The target is a STAS domain-containing protein from Rhodobacterales. Its site spans several strands, the adjoining loops and nearby helices, mixing nonpolar patches with acidic side chains.

Target sequence: MTEPLVLQPKLDLPAAAPLAEALRGRLDGDVVLDGSQVTQIGALCLQVLLSAATSLRSKGHAMSLTNLSDKVVEQLAQMGFSPETLAEGRG

The binder is an antibody Fv, which starts as: VH: QVELVQSGAEVKKPGESLKISCKGSGYSFRGFKFGWVRQAPGKGLEWMGIILLLVSFIRYSPSFQGQVTISADKSISTAYLQWSSLKASDTAMYYCATSRIYSRYFKYWGQGTLVTVSS VL: DIALTQPASVSGSPGQSITISCTGTSSDIGGYNHVSWYQQHPGKAPKLMIYDVSDRPSGVSNRFSGSKSGNTASLTISGLQAEDEADYYCSSLANSAYIFVFGGGTKLTVL

Predicted complex (target, then binder):
Amino acid sequence: MTEPLVLQPKLDLPAAAPLAEALRGRLDGDVVLDGSQVTQIGALCLQVLLSAATSLRSKGHAMSLTNLSDKVVEQLAQMGFSPETLAEGRG
Amino acid sequence: QVELVQSGAEVKKPGESLKISCKGSGYSFRGFKFGWVRQAPGKGLEWMGIILLLVSFIRYSPSFQGQVTISADKSISTAYLQWSSLKASDTAMYYCATSRIYSRYFKYWGQGTLVTVSS
Amino acid sequence: DIALTQPASVSGSPGQSITISCTGTSSDIGGYNHVSWYQQHPGKAPKLMIYDVSDRPSGVSNRFSGSKSGNTASLTISGLQAEDEADYYCSSLANSAYIFVFGGGTKLTVL
Repeated sequence: MTEPLVLQPKLDLPAAAPLAEALRGRLDGDVVLDGSQVTQIGALCLQVLLSAATSLRSKGHAMSLTNLSDKVVEQLAQMGFSPETLAEGRG
Repeated sequence: QVELVQSGAEVKKPGESLKISCKGSGYSFRGFKFGWVRQAPGKGLEWMGIILLLVSFIRYSPSFQGQVTISADKSISTAYLQWSSLKASDTAMYYCATSRIYSRYFKYWGQGTLVTVSS
Repeated sequence: DIALTQPASVSGSPGQSITISCTGTSSDIGGYNHVSWYQQHPGKAPKLMIYDVSDRPSGVSNRFSGSKSGNTASLTISGLQAEDEADYYCSSLANSAYIFVFGGGTKLTVL
């Protein structure tokens, strides 16, 4: 039932609106994000993910961020997040 | 320290059901994924499937789809592998493995559960 | 139906370097940087030695290194030691982010 949402390679400023649109249709259940192609995450896309995670948690649903490279995990850490804290909506 | 402890060895007959377990200890495994691997005697490793404990997500390797059931009880950090009707060809060592959901690999491995199915 | 091809066996003398190959397709090794290598001693569970093609987990000797070129990944063990004698399996994502496959395994003998 749950199909992963495959994230774009560059989650930069132009990607924020498409990402928000894709997530808006998925807030009624658990979300699996496939990060296998991601090379960078910008601040606006980070905020979109945090907002979706917070909304999911308020509805009793979970978000999981999967298949990240160590480089992307380090980018998140530089912005103050682990993949887990981002997925939980905690900033 | 992350540790996985699997249930003990099983000797079964064809047609019997079986459920084996893999319990994580030392951590909360909420943000972890579990995988099951089969190794027939004298043979190589075969990927069976994965389960993410945080979300409702299970994925089977094609050759095992419909042949086994993977499940979990996240309240006790335990993953399960289950057959409704065992065959002699199910005789193998079964390993569970785990890592954090966001990773691309499996770092922590259980000791294995030997399942022997014979008349 | 994804299969990763490894040689059935390789051998080397103590102190030498050996390389184990793992050949797939553009749909697995060529298309992803998700190659892992596992070491398995007789009667023991597999141990992760290399992930993401070339990265080592903490606690794994720098004698173990990984690389890939095109559709072929390689594990190189330098300064070969008796305890390196084991079976070695490559693994990769294939076709989708959630299907993992193993190679057939390579038995390393230290002579």

Binder residues are marked HC (heavy chain) or LC (light chain), and unmarked residues belong to the target. Numbering runs sequentially along each chain. Nothing here is measured in an experiment: all structures and binding effects are computational predictions.

At the start, CDR-H2 covers the strands around Val32 and Ala62, while CDR-H3 follows the Asn67 loop and reaches Glu84. The light chain meets Pro4, Ser36, Thr66 and Asp70. Each round mutates the working design, the best one so far.

## Round 1

Problem: True or false: HC Y102R in CDR-H3 weakens predicted binding relative to the starting design.

Solution: True, and by a wide margin. HC Tyr102 forms backbone hydrogen bonds with Asn67 and Leu68 and rests against Leu68, Val73, Pro83 and Glu84. The variant cannot be placed reliably on the target. Flexible, charged arginine is probably a poor substitute for a ring on this largely nonpolar patch.

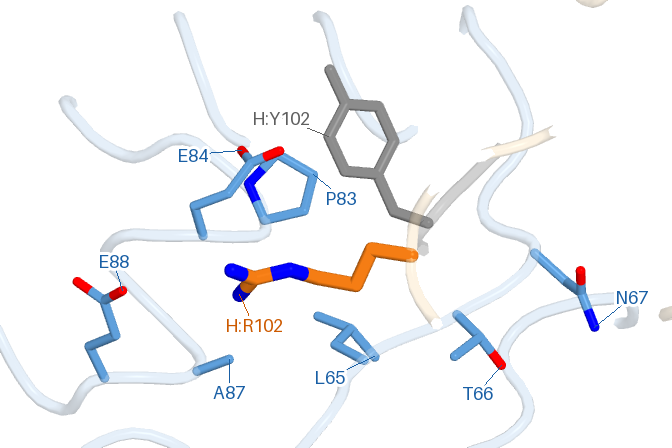
HC Y102R near Pro83 and Glu84, with the old side chain gray, the new one orange and target residues blue. Here and below, any dashes link polar atoms that lie close in one sampled model; some don't hold up in repeat predictions, and the text doesn't count them.

## Round 2

Problem: Are HC F57N, HC R100Y and LC A97H together neutral for binding?

Solution: No, they are predicted to be very detrimental, leaving no dependable pose. In the working design, HC Phe57 covers Pro4 and Val32, HC Arg100 forms a salt bridge with Glu84, and the LC Ala97 backbone hydrogen-bonds to Asn67. Losing either the ring or the charge could hurt, but the effects cannot be separated.

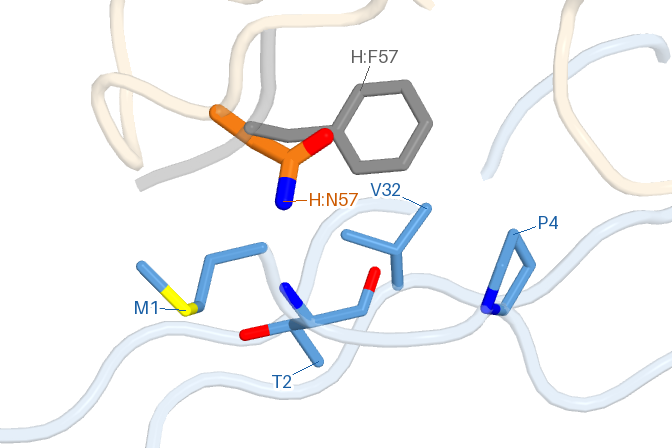
HC F57N beside Pro4 and Val32.

## Round 3

Problem: Is the LC Y98Q variant a stronger binder than the working design?

Solution: No, it is predicted to be about equivalent and is not kept. In CDR-L3, LC Tyr98 touches Pro4, Asp34 and Thr66 and hydrogen-bonds to Thr66. Glutamine retains only the Pro4 contact, suggesting that this ring is dispensable.

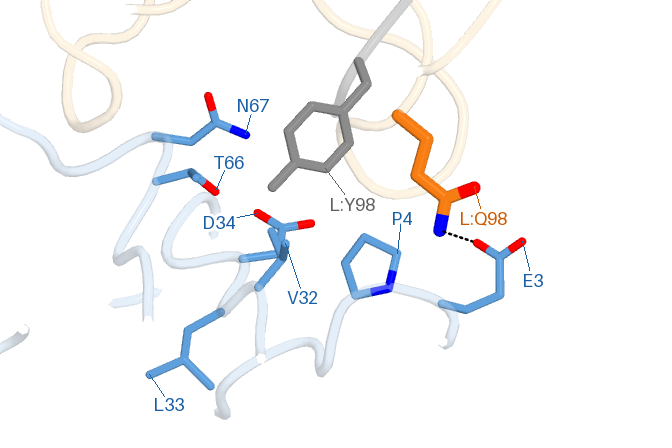
LC Y98Q with Pro4, Asp34 and Thr66.

## Round 4

Problem: Give a verdict on HC V55T, HC F57S and LC Y98N: tighter, looser or the same binding?

Solution: Much looser, by prediction. HC Val55 touches Asp30, Ala62 and Ser64, whereas threonine here reaches only Asp30. HC Ser57 merely grazes Thr2 and Val32. LC Asn98 trades the tyrosine's contacts for a hydrogen bond to Asn67, and HC Arg104 loses its own bond to that residue. Removing two rings at once plausibly strips away too much packing.

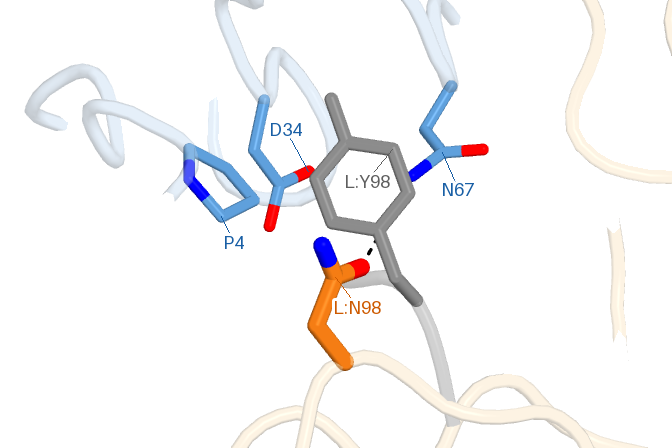
LC Y98N near Pro4, Asp34 and Asn67, with the old binder overlaid on the new pose.

## Round 5

Problem: True or false: with HC F57T, HC Y102S and LC A97L, the binder falls short of the working design.

Solution: True; it is predicted to bind far less well, and its placement is uncertain. Small polar side chains probably cannot cover the surfaces beneath HC Phe57 and HC Tyr102, though the bulkier LC Leu97 may also contribute.

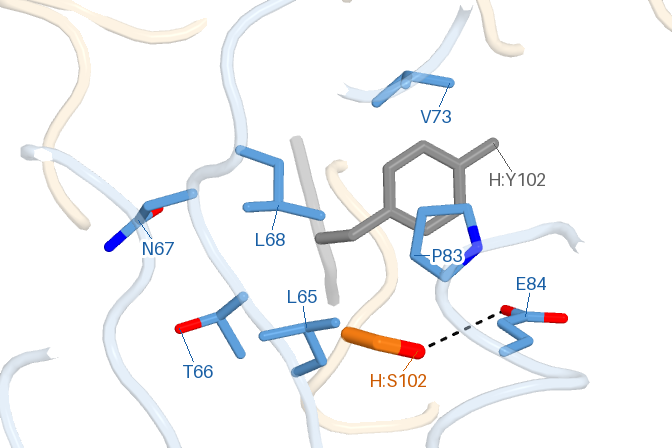
HC Y102S with Leu68, Val73, Pro83 and Glu84.

## Round 6

Problem: Is combining HC L54M, HC R104S and LC Y51H a neutral change?

Solution: Yes, roughly neutral as modelled, so the starting design stays. HC Met54 preserves the contact with Ala62. HC Ser104 still touches Asn67 but lacks arginine's hydrogen bonds to the Ser36 and Asn67 backbone, and the framework residue LC His51 lacks tyrosine's bond to Asp70. A new bond from LC His34 to the Asn67 backbone may compensate.

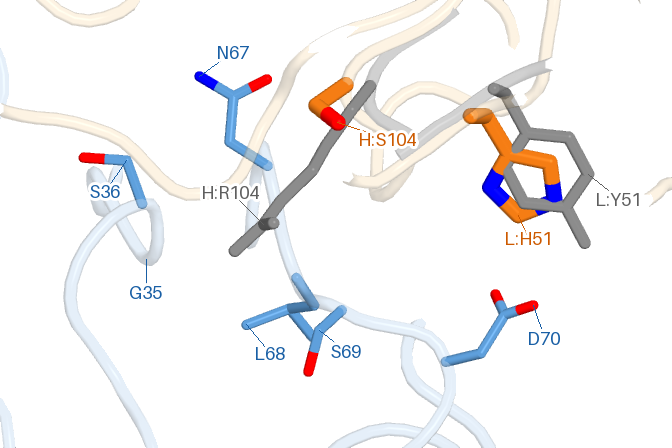
HC R104S and LC Y51H near Ser36, Asn67 and Asp70.

## Round 7

Problem: Does HC S103R make a stronger binder than the working design?

Solution: Yes, it is predicted to be stronger and is carried forward. HC Ser103 in CDR-H3 only brushes Asn67, whereas arginine forms a salt bridge with Asp70. A positive charge may be especially welcome because Asp70 lies near the like charges of LC Asp52 and LC Asp55.

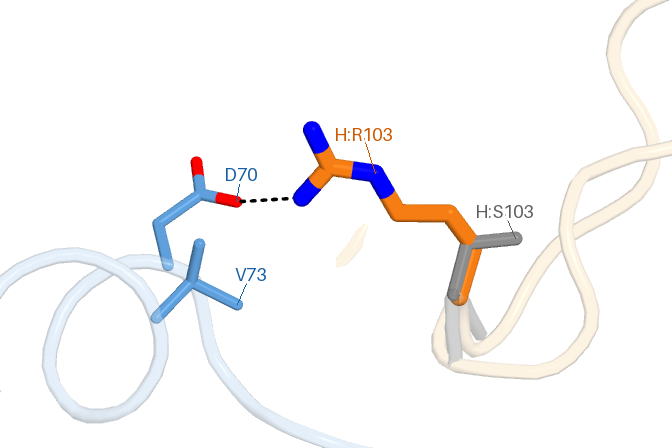
HC S103R with Asp70 and Val73.

## Round 8

Problem: Is binding tighter, looser or the same with HC F57D, LC A97G and LC Y98Q?

Solution: Looser in the prediction, so the set is dropped. HC Asp57 gains a hydrogen bond to the Thr2 backbone but leaves Pro4. LC Gln98 hardly reaches Pro4 and lacks the bond to Thr66, while LC Gly97 keeps the backbone bond to Asn67. Uncovering the nonpolar Pro4 is a plausible cost.

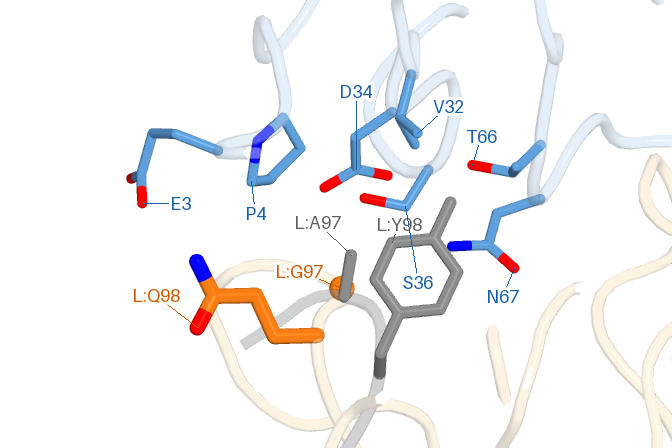
LC Y98Q and LC A97G near Pro4, Thr66 and Asn67.

## Round 9

Problem: True or false: with HC L54A, HC V55T and LC H34F, the binder no longer matches the working design.

Solution: False; predicted binding improves, and all three are kept. HC Thr55 retains valine's contacts, adds Met63 and hydrogen-bonds to Ser64. HC Ala54 only skims Ala62 and Ser64, and LC Phe34 stays against Ser36. Threonine's valine-like shape and added hydroxyl may explain the gain, but it is not tested alone, and it makes no such bond in round 4.

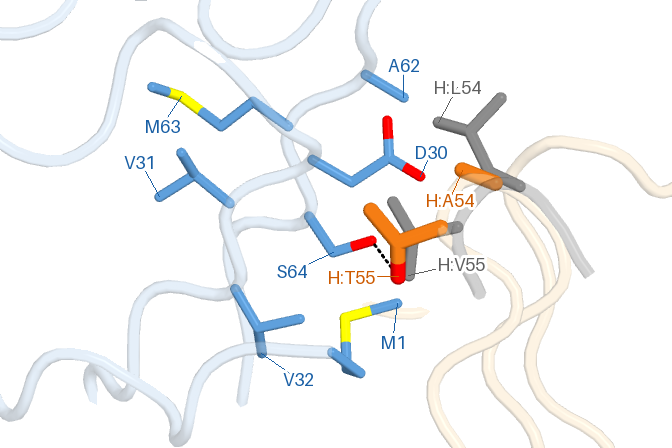
HC V55T and HC L54A beside Asp30, Ala62, Met63 and Ser64.

## Round 10

Problem: Do HC T55Y, HC F57T and HC Y102I leave binding unchanged?

Solution: No, the computed effect is severely detrimental, and no trustworthy pose emerges. Tyrosine may be too large for the place HC Thr55 holds beside Ser64, while the other mutations remove rings. Isoleucine is nonpolar, but may lack the reach of HC Tyr102.

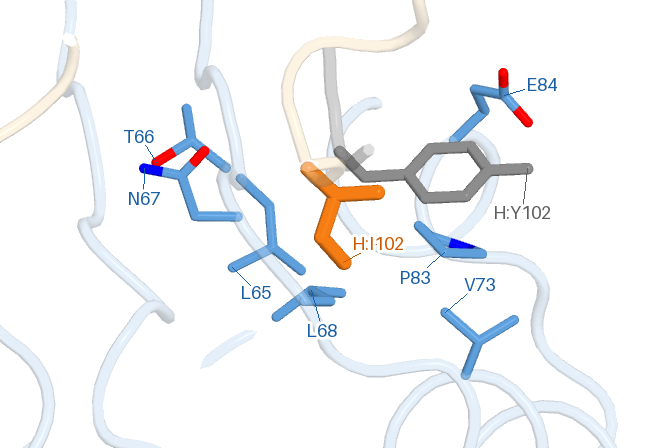
HC Y102I overlaid on the earlier pose, near Leu68, Val73 and Pro83.

## Round 11

Problem: Is the variant with HC L52N, HC Y102R and HC R104S a stronger binder?

Solution: No, it is predicted to be far weaker, with no reliable placement. HC Y102R is damaging alone in round 1 and could account for this. Making HC Leu52 polar where it meets Val32 may add to the loss.

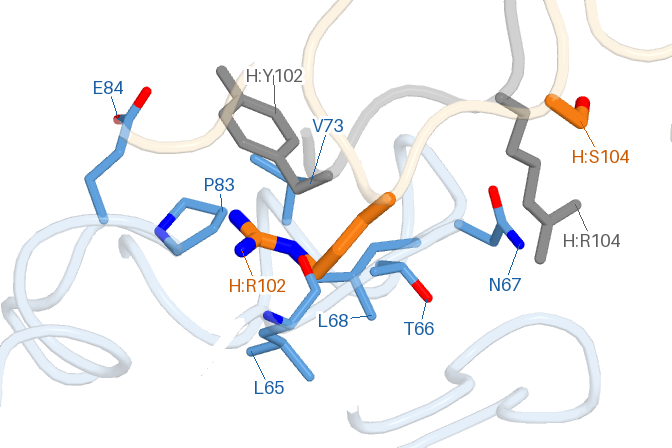
HC Y102R and HC R104S overlaid on the earlier pose, near Asn67, Leu68 and Glu84.

## Round 12

Problem: What is the verdict on HC R104A, LC A97G and LC Y98Q: tighter, looser or the same?

Solution: Tighter, as computed, and this becomes the working design. HC Ala104 keeps only the packing against Asn67, LC Gly97 preserves its backbone bond, and LC Gln98 touches Pro4 and hydrogen-bonds to Thr66. Elsewhere, the LC Gly31 backbone bonds to Gln37, LC Tyr32 meets Ser36 and LC Phe34 meets Leu68, although LC Tyr51 loses its bond to Asp70.

Smaller side chains may let CDR-L1 settle closer. Both light-chain mutations also appear in round 8, so their value seems to depend on what accompanies them.

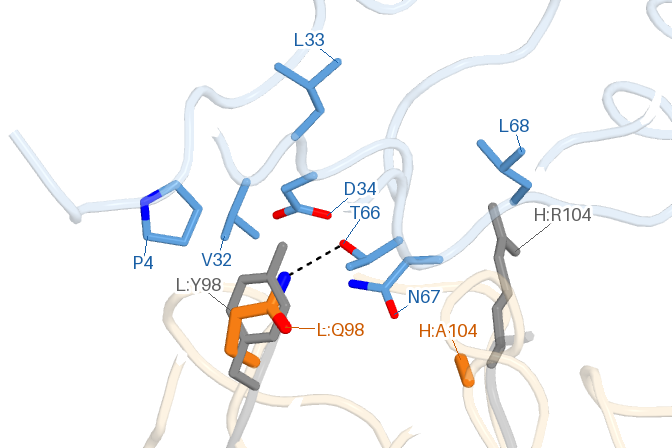
LC Y98Q and HC R104A with Pro4, Thr66 and Asn67.

## Round 13

Problem: True or false: HC I101H, HC A104P and LC G97P weaken the working design.

Solution: True, it is expected to bind less well. HC His101 adds a hydrogen bond to the Leu65 backbone, and HC Pro104 still touches Asn67. However, LC Pro97 loses the backbone bond to Asn67, possibly because proline has no amide hydrogen to donate. The light chain's bonds to Gln37 and Thr66 also disappear.

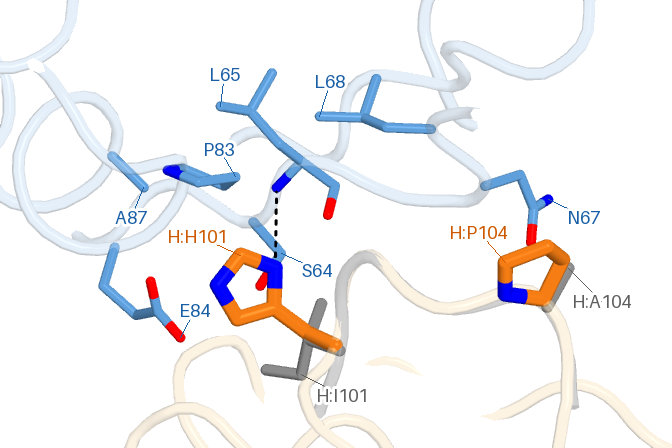
HC I101H and HC A104P near Ser64, Leu65 and Asn67.

## Round 14

Problem: Are HC R30A, HC I101V and LC Q98F neutral as far as binding goes?

Solution: Yes, about neutral by prediction, and they are not adopted. HC position 30 makes no lasting target contact either way. HC Val101 exchanges packing against Ser64 for a backbone bond with Asn67. LC Phe98 gives up the Thr66 hydrogen bond but adds Val32 and Asp34 contacts, so the trades may cancel.

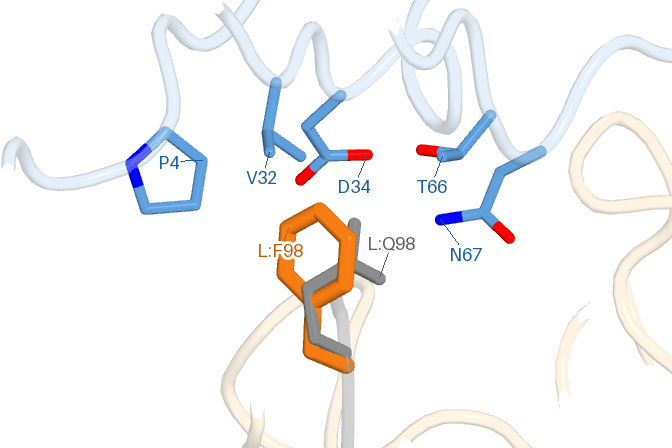
LC Q98F with Pro4, Val32, Asp34 and Thr66.

## Round 15

Problem: Do HC F57S, HC R103D and LC G97L give a stronger binder?

Solution: No, a far weaker one is predicted, without a credible pose. Aspartate replaces the arginine paired with Asp70, probably turning attraction into repulsion. Losing the HC Phe57 ring and adding bulk beside Asn67 may compound this.

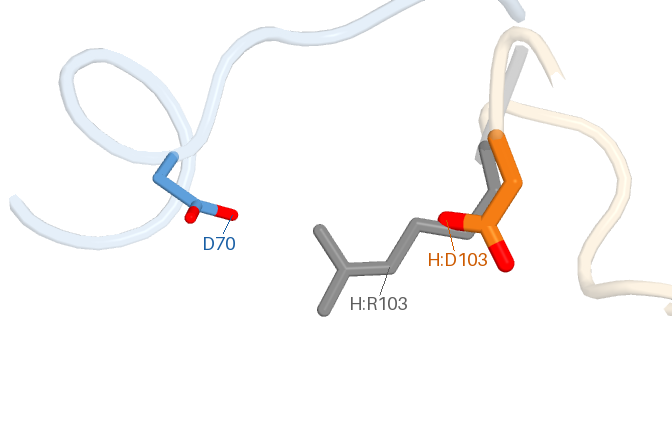
HC R103D overlaid on the earlier pose beside Asp70.

## Round 16

Problem: Judge HC F57M, HC R59H and LC S96Y: tighter, looser or the same?

Solution: Looser, as modelled. HC Met57 holds Val32 but loses Pro4, and HC His59 gives up arginine's salt bridge with Glu3. LC Tyr96, like serine, scarcely meets Asp34. HC Leu52 and HC Thr55 also shed contacts, suggesting that CDR-H2 loosens more broadly.

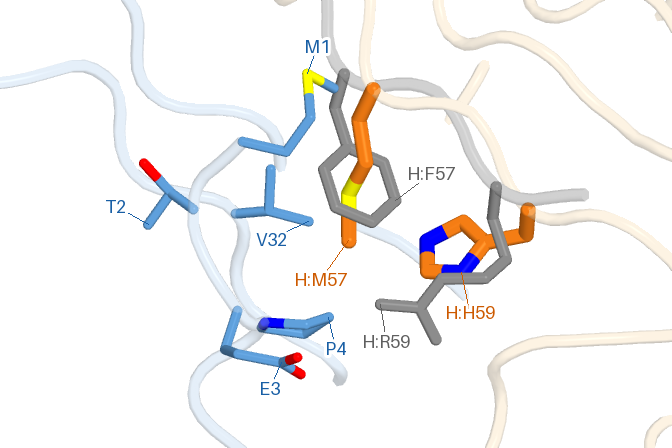
HC F57M and HC R59H near Glu3, Pro4 and Val32.

## Round 17

Problem: True or false: with HC T55F, the binder no longer binds as well as the working design.

Solution: True, predicted binding is weaker, so threonine stays. Phenylalanine touches Ala62, Met63 and Ser64 but loses Asp30, Val32 and the Ser64 hydrogen bond. HC Leu52 and HC Ile101 lose contacts too, as though the ring props its neighbours away from the strands.

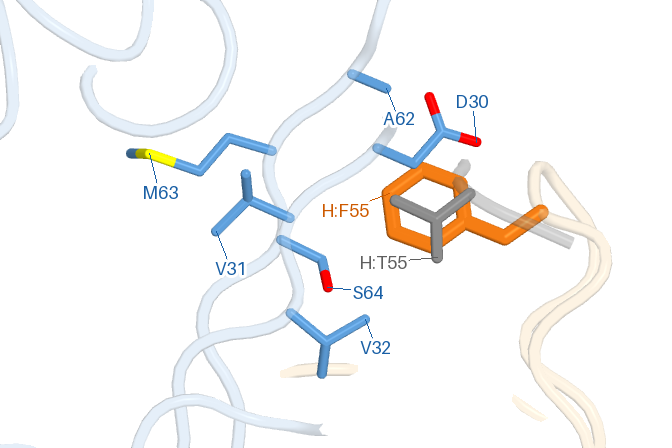
HC T55F with Asp30, Val32, Ala62 and Ser64.

## What the predictions favor

The best design comes from round 12 and is predicted to bind far better than the start. It carries HC L54A, V55T, S103R and R104A, with LC H34F, A97G and Y98Q.

Final sequence: VH: QVELVQSGAEVKKPGESLKISCKGSGYSFRGFKFGWVRQAPGKGLEWMGIILLATSFIRYSPSFQGQVTISADKSISTAYLQWSSLKASDTAMYYCATSRIYRAYFKYWGQGTLVTVSS VL: DIALTQPASVSGSPGQSITISCTGTSSDIGGYNFVSWYQQHPGKAPKLMIYDVSDRPSGVSNRFSGSKSGNTASLTISGLQAEDEADYYCSSLANSGQIFVFGGGTKLTVL

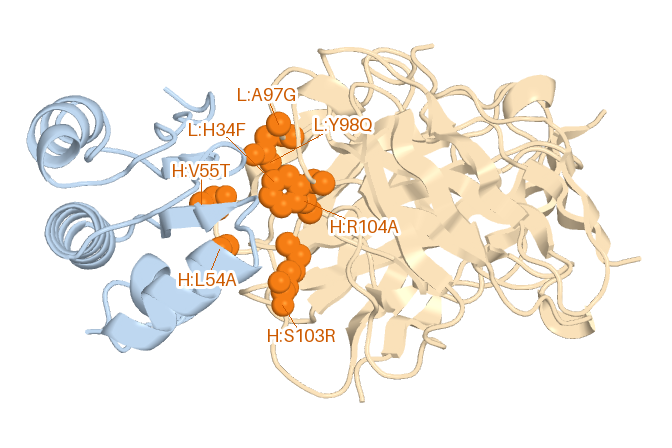
The final complex, with the target pale blue, the binder pale orange and side chains that differ from the start as orange spheres.

The predictions favor rings over the nonpolar patches: HC Tyr102 against Leu68, Val73 and Pro83, and HC Phe57 against Pro4 and Val32. Every variant replacing either fares worse, though only the tyrosine is tested alone. They also favor arginines facing the acidic residues, with HC Arg103 at Asp70 the clearest case, alongside HC Arg100 at Glu84 and HC Arg59 at Glu3.

Compact side chains appear to suit the places between: HC Thr55 bonding to Ser64, and HC Ala104 and LC Gly97 beside Asn67. LC position 98 is more tolerant, accepting tyrosine, glutamine or phenylalanine in suitable surroundings.

The predictions argue against removing either of those heavy-chain rings or putting a ring at HC position 55. On the less direct evidence of combined mutations, they also disfavor an acidic residue at HC position 103 and proline or bulky side chains at LC position 97.